# Mutating a nanobody against ComGF

The target is competence protein ComGF from Domibacillus aminovorans.

Target sequence: MFMACAASFPLLYDAAYRIVEASKSEKNTEWEIFIVQLRNELHQSSNWHISGGKLNYGVEGSITSISQYEDKLRRQINGQGHEVMLQNVKKATFALEGGKLYIHVTFQDGEEEGTSLYPFNQASS

Starting nanobody, numbered sequentially along the chain: QVQLVESGGGSVQAGGSLRLSCAASGTTGRLLALGWFRQAPGKEREGVAALSSFGGSAYYADSVKGRFTVSLDNAKNTVYLQMNSLKPEDTALYYCAASDSFSRRRLYPENYEYWGQGTQVTVSA

The predicted pose of the binder on its target:
Amino acid sequence: MFMACAASFPLLYDAAYRIVEASKSEKNTEWEIFIVQLRNELHQSSNWHISGGKLNYGVEGSITSISQYEDKLRRQINGQGHEVMLQNVKKATFALEGGKLYIHVTFQDGEEEGTSLYPFNQASS
Amino acid sequence: QVQLVESGGGSVQAGGSLRLSCAASGTTGRLLALGWFRQAPGKEREGVAALSSFGGSAYYADSVKGRFTVSLDNAKNTVYLQMNSLKPEDTALYYCAASDSFSRRRLYPENYEYWGQGTQVTVSA
Repeated sequence: MFMACAASFPLLYDAAYRIVEASKSEKNTEWEIFIVQLRNELHQSSNWHISGGKLNYGVEGSITSISQYEDKLRRQINGQGHEVMLQNVKKATFALEGGKLYIHVTFQDGEEEGTSLYPFNQASS
Repeated sequence: QVQLVESGGGSVQAGGSLRLSCAASGTTGRLLALGWFRQAPGKEREGVAALSSFGGSAYYADSVKGRFTVSLDNAKNTVYLQMNSLKPEDTALYYCAASDSFSRRRLYPENYEYWGQGTQVTVSA
């Protein structure tokens, strides 16, 4: 039954349309990739702190910073570099509260995303 | 650990109003999304309203816009749903939900980690 329905021409067009609509939400997908990347790096990090609106942390003897530059969030190592982590940013804020890192981003189109991350330094116990 | 307790459900005639409350407790940090969901018999759970704790932005399903209002009392850690101009179609078990993240898919149940047990709303013709 489902193979016959899946082979019908209108159902194939509907499936293709849904795939195109899903790819049009690339900003949401870009956010999820950014958070996965950040979480993975923070897993090996220490000394999380916020100064000058930047998220700073230590990784393997270096100081890494995540900060807004124009319409992007960028990563720098020891104050050097321009690795773009997230695009179309209107406003990004970082906060440390109760041992959690809070990240909130408003995008240029007015949409917003936010999450909280735990430091993984307790795993060394 | 996080507990959400709904109250304020009941029976009302069409055109009437109800105010639901959801008290949150046991939090170790800031909940970033707070939402109301509902499930009628034989139907899937659907999003009704959601609120971002960062900006207080409120989001609504099209079927309730203009009739329902979500709000947050930060001092009491309580979210409210004011339901006006109720219709028989609004009859459902209403759930409070919360999340450690906020996204554009804010009315999707899968984006919420914490759930209450629900409060019944019945609207008679």

All structures and binding outcomes described here come from computation, and none has been measured.

Trial 1. F102K, in the nanobody's CDR3, is predicted to be deleterious. In the starting design, Phe102 rests against the target's Glu112 and forms a backbone-to-backbone hydrogen bond with Gly114. Lysine might seem a natural partner for a glutamate, but the variant has no reliable modelled binding position. The flat, hydrophobic ring probably helps seat the loop against this target strand in a way that a flexible, charged chain cannot. The starting design remains the incumbent, the best design so far.

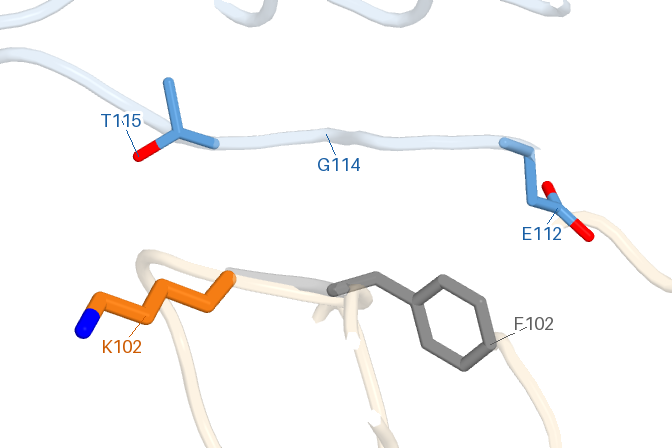
F102K near target Glu112, Gly114 and Thr115, with the variant laid onto the earlier design's pose, the old side chain in gray, the new one in orange and target residues in blue. Here and below, any dashes link polar atoms that lie close in one sampled model; some don't hold up in repeat predictions, and the text doesn't count them.

Trial 2. With R30L in CDR1, predicted binding is essentially unchanged. Arg30 lies against the target's Tyr102 and hydrogen-bonds to it through the backbone. Leucine keeps both interactions and also touches target Glu97, while CDR2 picks up contacts with target Thr93, Ala95 and His104. These additions bring no clear gain, and the mutation is not kept. Since a backbone bond needs no particular side chain, some tolerance here makes sense.

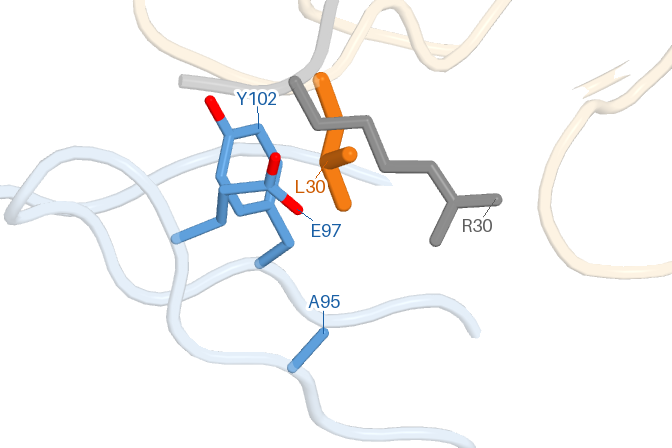
R30L beside target Ala95, Glu97 and Tyr102.

Trial 3. F54W, in CDR2, improves predicted binding. Of the target's residues, Phe54 leans only on His104, whereas tryptophan spreads across Thr93, Ala95, Tyr102 and His104. These strand residues offer a methyl-bearing and aromatic surface, and the larger ring system probably helps by covering more of it. The Trp54 design becomes the incumbent.

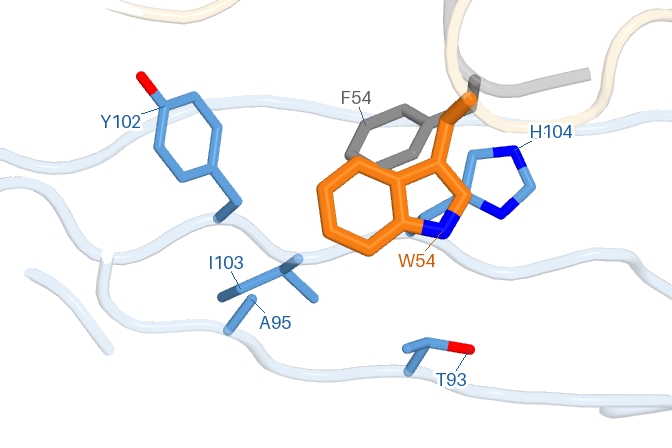
F54W with target Thr93, Ala95, Tyr102, Ile103 and His104.

Trial 4. S52R in CDR2, combined with D100I and R105N in CDR3, is predicted to be strongly deleterious. In the incumbent, Ser52 hydrogen-bonds to the target's Glu112, Asp100 grazes Thr115 and Ser116, and Arg105 only brushes Asn28. The variant cannot be placed on the target with confidence. Arginine may be too bulky for the serine's spot, but the loss cannot be assigned to any one mutation, and all are dropped.

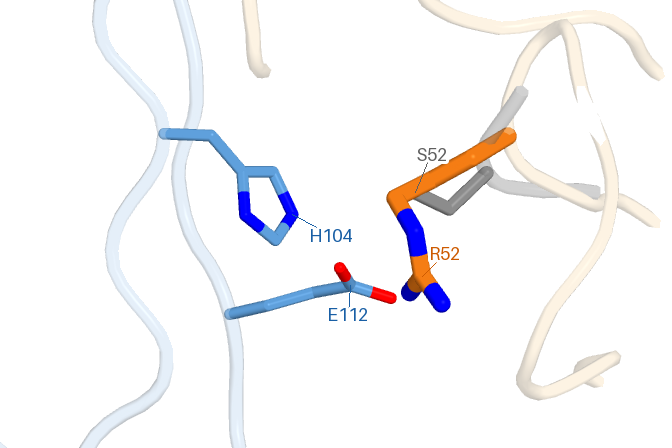
S52R near target His104 and Glu112, with the variant laid onto the earlier design's pose.

Trial 5. Predicted binding is greatly reduced by G55A in CDR2 together with S103A and R104K in CDR3. The nanobody's Gly55 and Ser103 have only marginal contact with the target. Arg104 is far more involved: it lies along target Lys27, Asn28 and Glu111, hydrogen-bonds to Asn28 and forms a salt bridge with Glu113, despite the like charge of Lys27. No dependable pose emerges for the variant. Lysine keeps the charge but lacks arginine's broad hydrogen-bonding tip, which makes it a plausible cause, though it is not tested alone. The incumbent stays.

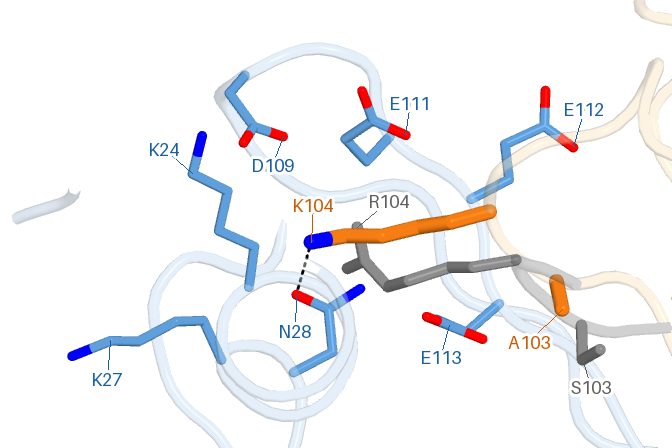
R104K and S103A with target Lys24, Lys27, Asn28, Asp109, Glu111, Glu112 and Glu113.

Trial 6. S52Y reduces predicted binding. The hydrogen bond from Ser52 to the target's Glu112 gives way to a tyrosine that simply presses against the glutamate. The nanobody's Phe102 gains contact with target His104, Glu113 and Gly114, but the design still falls behind the incumbent. A short polar side chain seems to suit position 52 better than a bulky ring.

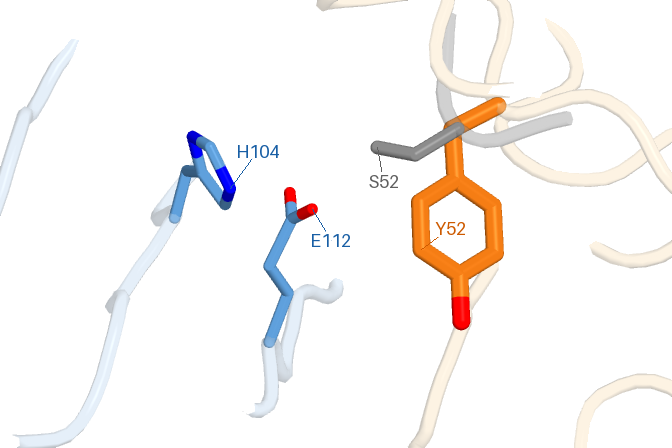
S52Y beside target His104 and Glu112.

Trial 7. R104Y is predicted to be highly deleterious. It removes the arginine that bridges to the target's Glu113 and hydrogen-bonds to Asn28, and the modelled complex becomes too uncertain to read new contacts from. This time the position is tested alone, so the loss belongs to it. A neutral ring is probably a poor replacement for a long, positive side chain beside target Glu111 and Glu113. Arg104 is retained.

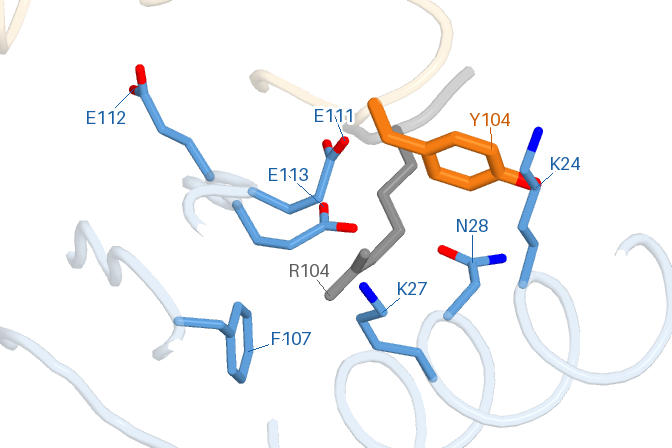
R104Y with target Lys24, Lys27, Asn28, Phe107, Glu111, Glu112 and Glu113.

Trial 8. With G55S, predicted binding is greatly improved. Gly55 has no side chain and only skims the target's His104 and Glu112, while serine supplies a hydroxyl that hydrogen-bonds to Glu112. In CDR3, Ser101 also gains a hydrogen bond to target Thr115, and Arg104 settles against Glu113. A small donor next to a carboxylate is a good chemical match, and the closer fit of CDR3 may contribute too. This design, carrying Trp54 and Ser55, is the new incumbent.

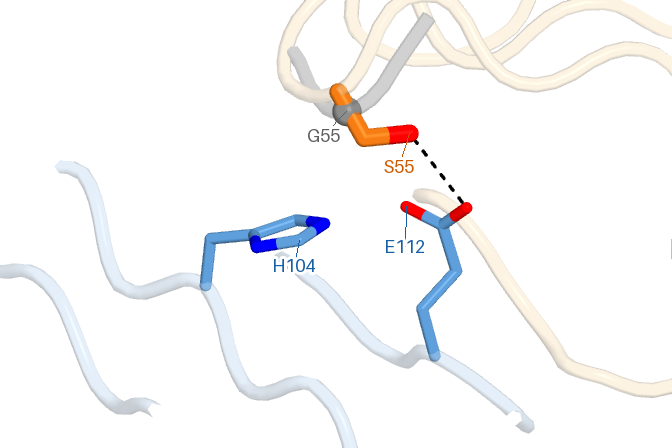
G55S beside target His104 and Glu112.

Trial 9. S52D is predicted to be neutral. Aspartate trades the serine's hydrogen bond to target Glu112 for one to His104, and puts its own negative charge close to Glu112. Elsewhere in the nanobody, Ser57 gains a hydrogen bond to Glu112, Trp54 meets target Thr93 through a hydrogen bond instead of packing, and Arg104 loses its snug contact with Glu113. The gains and costs appear to cancel, so the incumbent keeps Ser52.

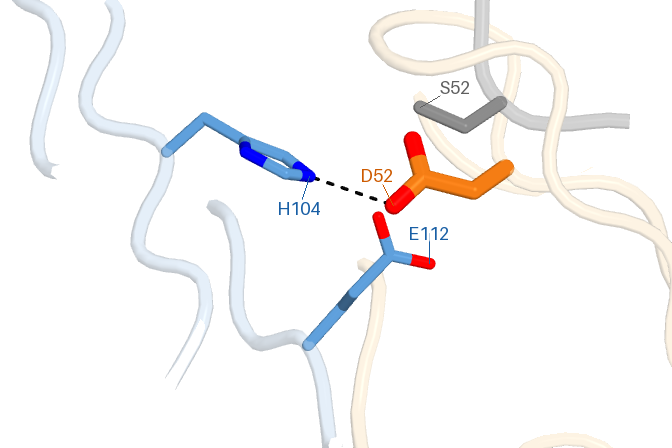
S52D beside target His104 and Glu112.

Trial 10. S57T, in CDR2, leaves predicted binding about where it was. Ser57 makes only slight contact with the target's Glu112 in the incumbent, and the same is true of threonine. The added methyl group apparently finds nothing to gain or disturb, and the mutation is not adopted.

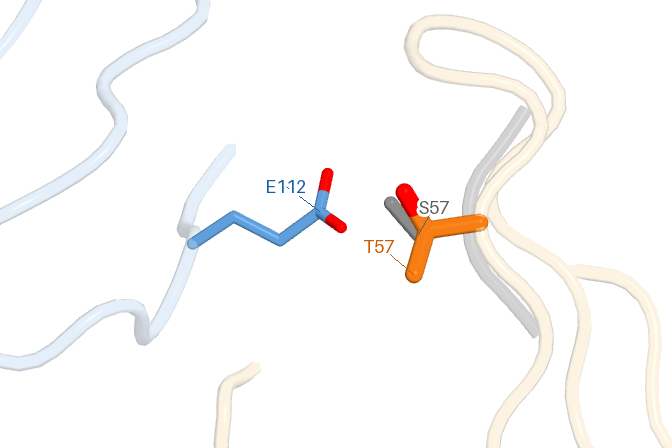
S57T near target Glu112.

Trial 11. For L32W in CDR1, the prediction is reduced binding. Leu32 nestles against the target's Tyr102, Gly114 and Thr115. Tryptophan keeps these neighbours, extends to Ile103 and His104, and hydrogen-bonds to Ser116 and the backbone of Thr115. However, the nanobody loses a salt bridge that Arg30 makes with target Glu97 in the incumbent, along with the Trp54 contact with Ala95 and the Ser101 hydrogen bond to Thr115. The large ring seems to win its own contacts by displacing its neighbours, so Leu32 stays.

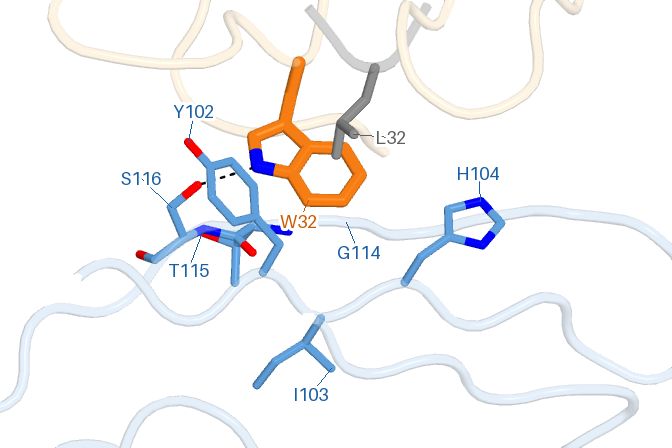
L32W with target Tyr102, Ile103, His104, Gly114, Thr115 and Ser116.

Trial 12. Together, R30K, D100E and R104Y are predicted to be very deleterious. Lys30 holds on to the target's Tyr102 but loses the salt bridge to Glu97. Where Asp100 had a backbone hydrogen bond to target Ser116, Glu100 bonds to that serine and forms a salt bridge with Lys100. Tyr104 touches target Asn28 and keeps a backbone bond to Glu113, but gives up the arginine's salt bridges to Asp109 and Glu113. Trp54 also slips off Ala95. Given trial 7, R104Y is the likeliest cause, although the others may contribute. The set is discarded.

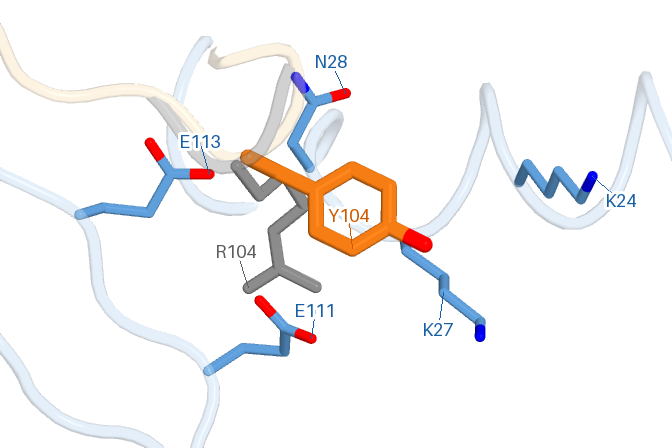
R104Y with target Lys24, Lys27, Asn28, Glu111 and Glu113, with the old binder laid onto the new pose.

Trial 13. W54I reduces predicted binding. Isoleucine reaches only the target's His104, leaving behind the tryptophan's contacts with Thr93, Ala95 and Tyr102, and the salt bridge from Arg30 to target Glu97 disappears too. Both phenylalanine and isoleucine cover less of this patch and fare worse than tryptophan, which suggests that breadth matters as well as hydrophobicity. Trp54 is retained.

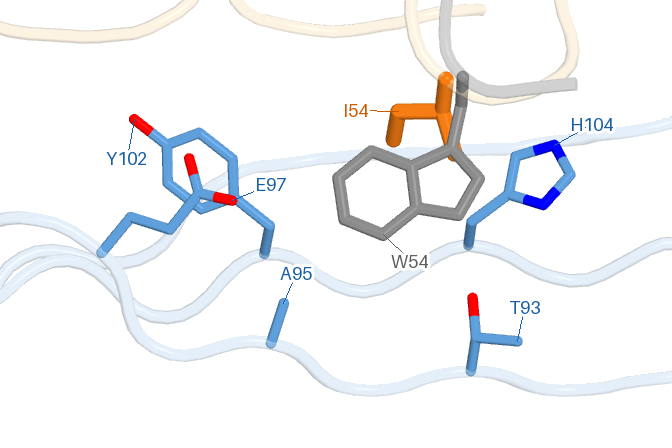
W54I with target Thr93, Ala95, Glu97, Tyr102 and His104.

Trial 14. The combination of G29R, S55T and R104S sharply reduces predicted binding. In CDR1, Gly29 only grazes the target's Lys100 and Tyr102, and arginine there brings a positive charge close to Lys100. Thr55 preserves the hydrogen bond to target Glu112. Ser104 keeps the backbone bond to Glu113 but cannot replace the arginine's salt bridges or its contact along Glu111. Both the new repulsion and the lost charge pairs could be responsible, and this trial cannot separate them. The incumbent is unchanged.

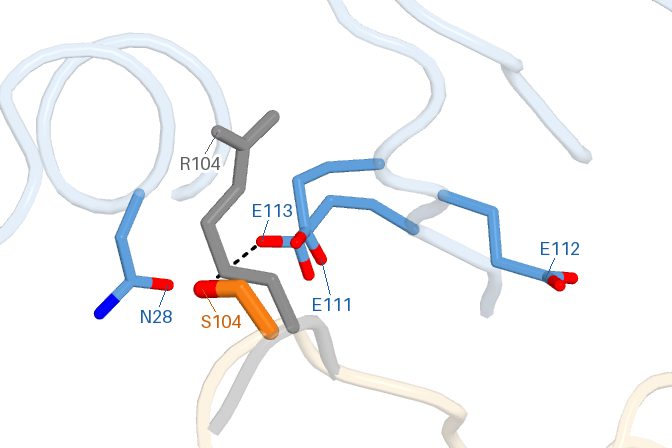
R104S with target Asn28, Glu111, Glu112 and Glu113, with the old binder laid onto the new pose.

Trial 15. S52D, D100E and R106P are jointly predicted to be beneficial. As in trial 9, Asp52 hydrogen-bonds to the target's His104, while Trp54 gains a hydrogen bond to Thr93 and Ser57 one to Glu112. Glu100 loses the backbone bond to target Ser116 and barely meets the surface. In CDR3, Pro106 has no lasting target contact, so the salt bridge from Arg106 to Glu111 is gone. Arg104 takes over that partner, giving up its bridge to Asp109 and its backbone bond to Glu113. These exchanges do not clearly explain the gain. S52D alone was neutral, and proline may stiffen the loop usefully, but no single mutation can be credited. All three enter the incumbent.

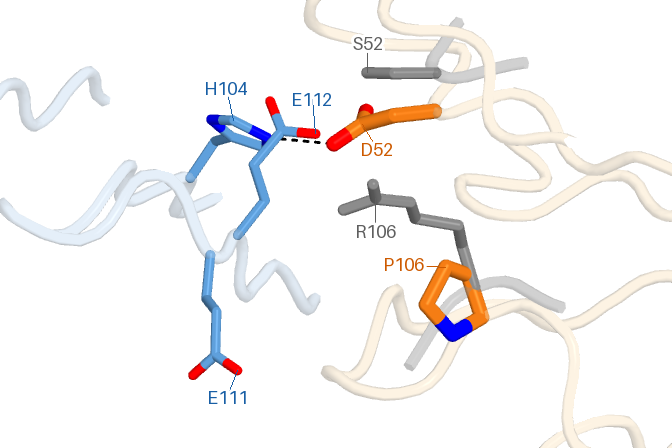
S52D and R106P with target His104, Glu111 and Glu112.

Trial 16. Y108R, in CDR3, is predicted to be neutral. Neither the tyrosine nor the arginine keeps up any contact with the target, so the added charge apparently has no partner to act on. The incumbent keeps Tyr108.

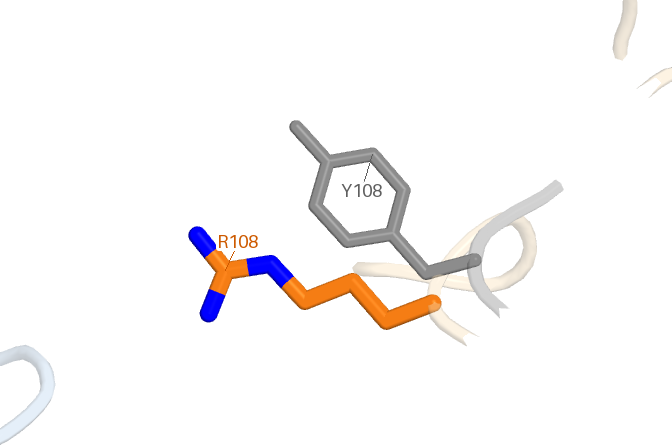
Y108R, with no target residue close enough to be drawn.

The best design overall is the one from trial 15, carrying S52D, F54W, G55S, D100E and R106P. Its predicted binding is greatly improved over the start, and its interface is modelled with confidence.

Final nanobody: QVQLVESGGGSVQAGGSLRLSCAASGTTGRLLALGWFRQAPGKEREGVAALDSWSGSAYYADSVKGRFTVSLDNAKNTVYLQMNSLKPEDTALYYCAASESFSRRPLYPENYEYWGQGTQVTVSA

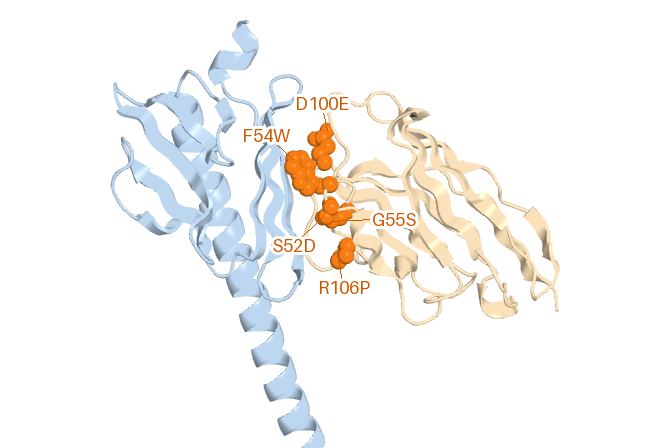
The whole final complex, with the target in pale blue, the binder in pale orange and the side chains that differ from the start as orange spheres.

For this target, the predictions favor a broad aromatic side chain at nanobody position 54, where tryptophan covers the patch formed by ComGF's Thr93, Ala95, Tyr102 and His104. They also favor hydroxyl donors around target Glu112, above all Ser55, accompanied by Ser57 and Tyr59. Nanobody position 52 does best when short and polar, with either serine or aspartate. In CDR3, the predictions favor Phe102 against the target strand at Glu112 and Gly114, and Arg104 beside the acidic Glu111 and Glu113. Leu32 and Ser101 complete the fit around target Thr115, while position 30 can hold target Tyr102 with either arginine or leucine.

The changes to avoid, by these predictions, are extra bulk at nanobody positions 32 and 52, a smaller side chain at 54, and lysine in place of Phe102. Replacing Arg104 also looks costly: every design without it fares much worse, though only tyrosine is tested alone. Added contacts are no guarantee of better predicted binding, especially when they come at the expense of those the neighbouring residues already make.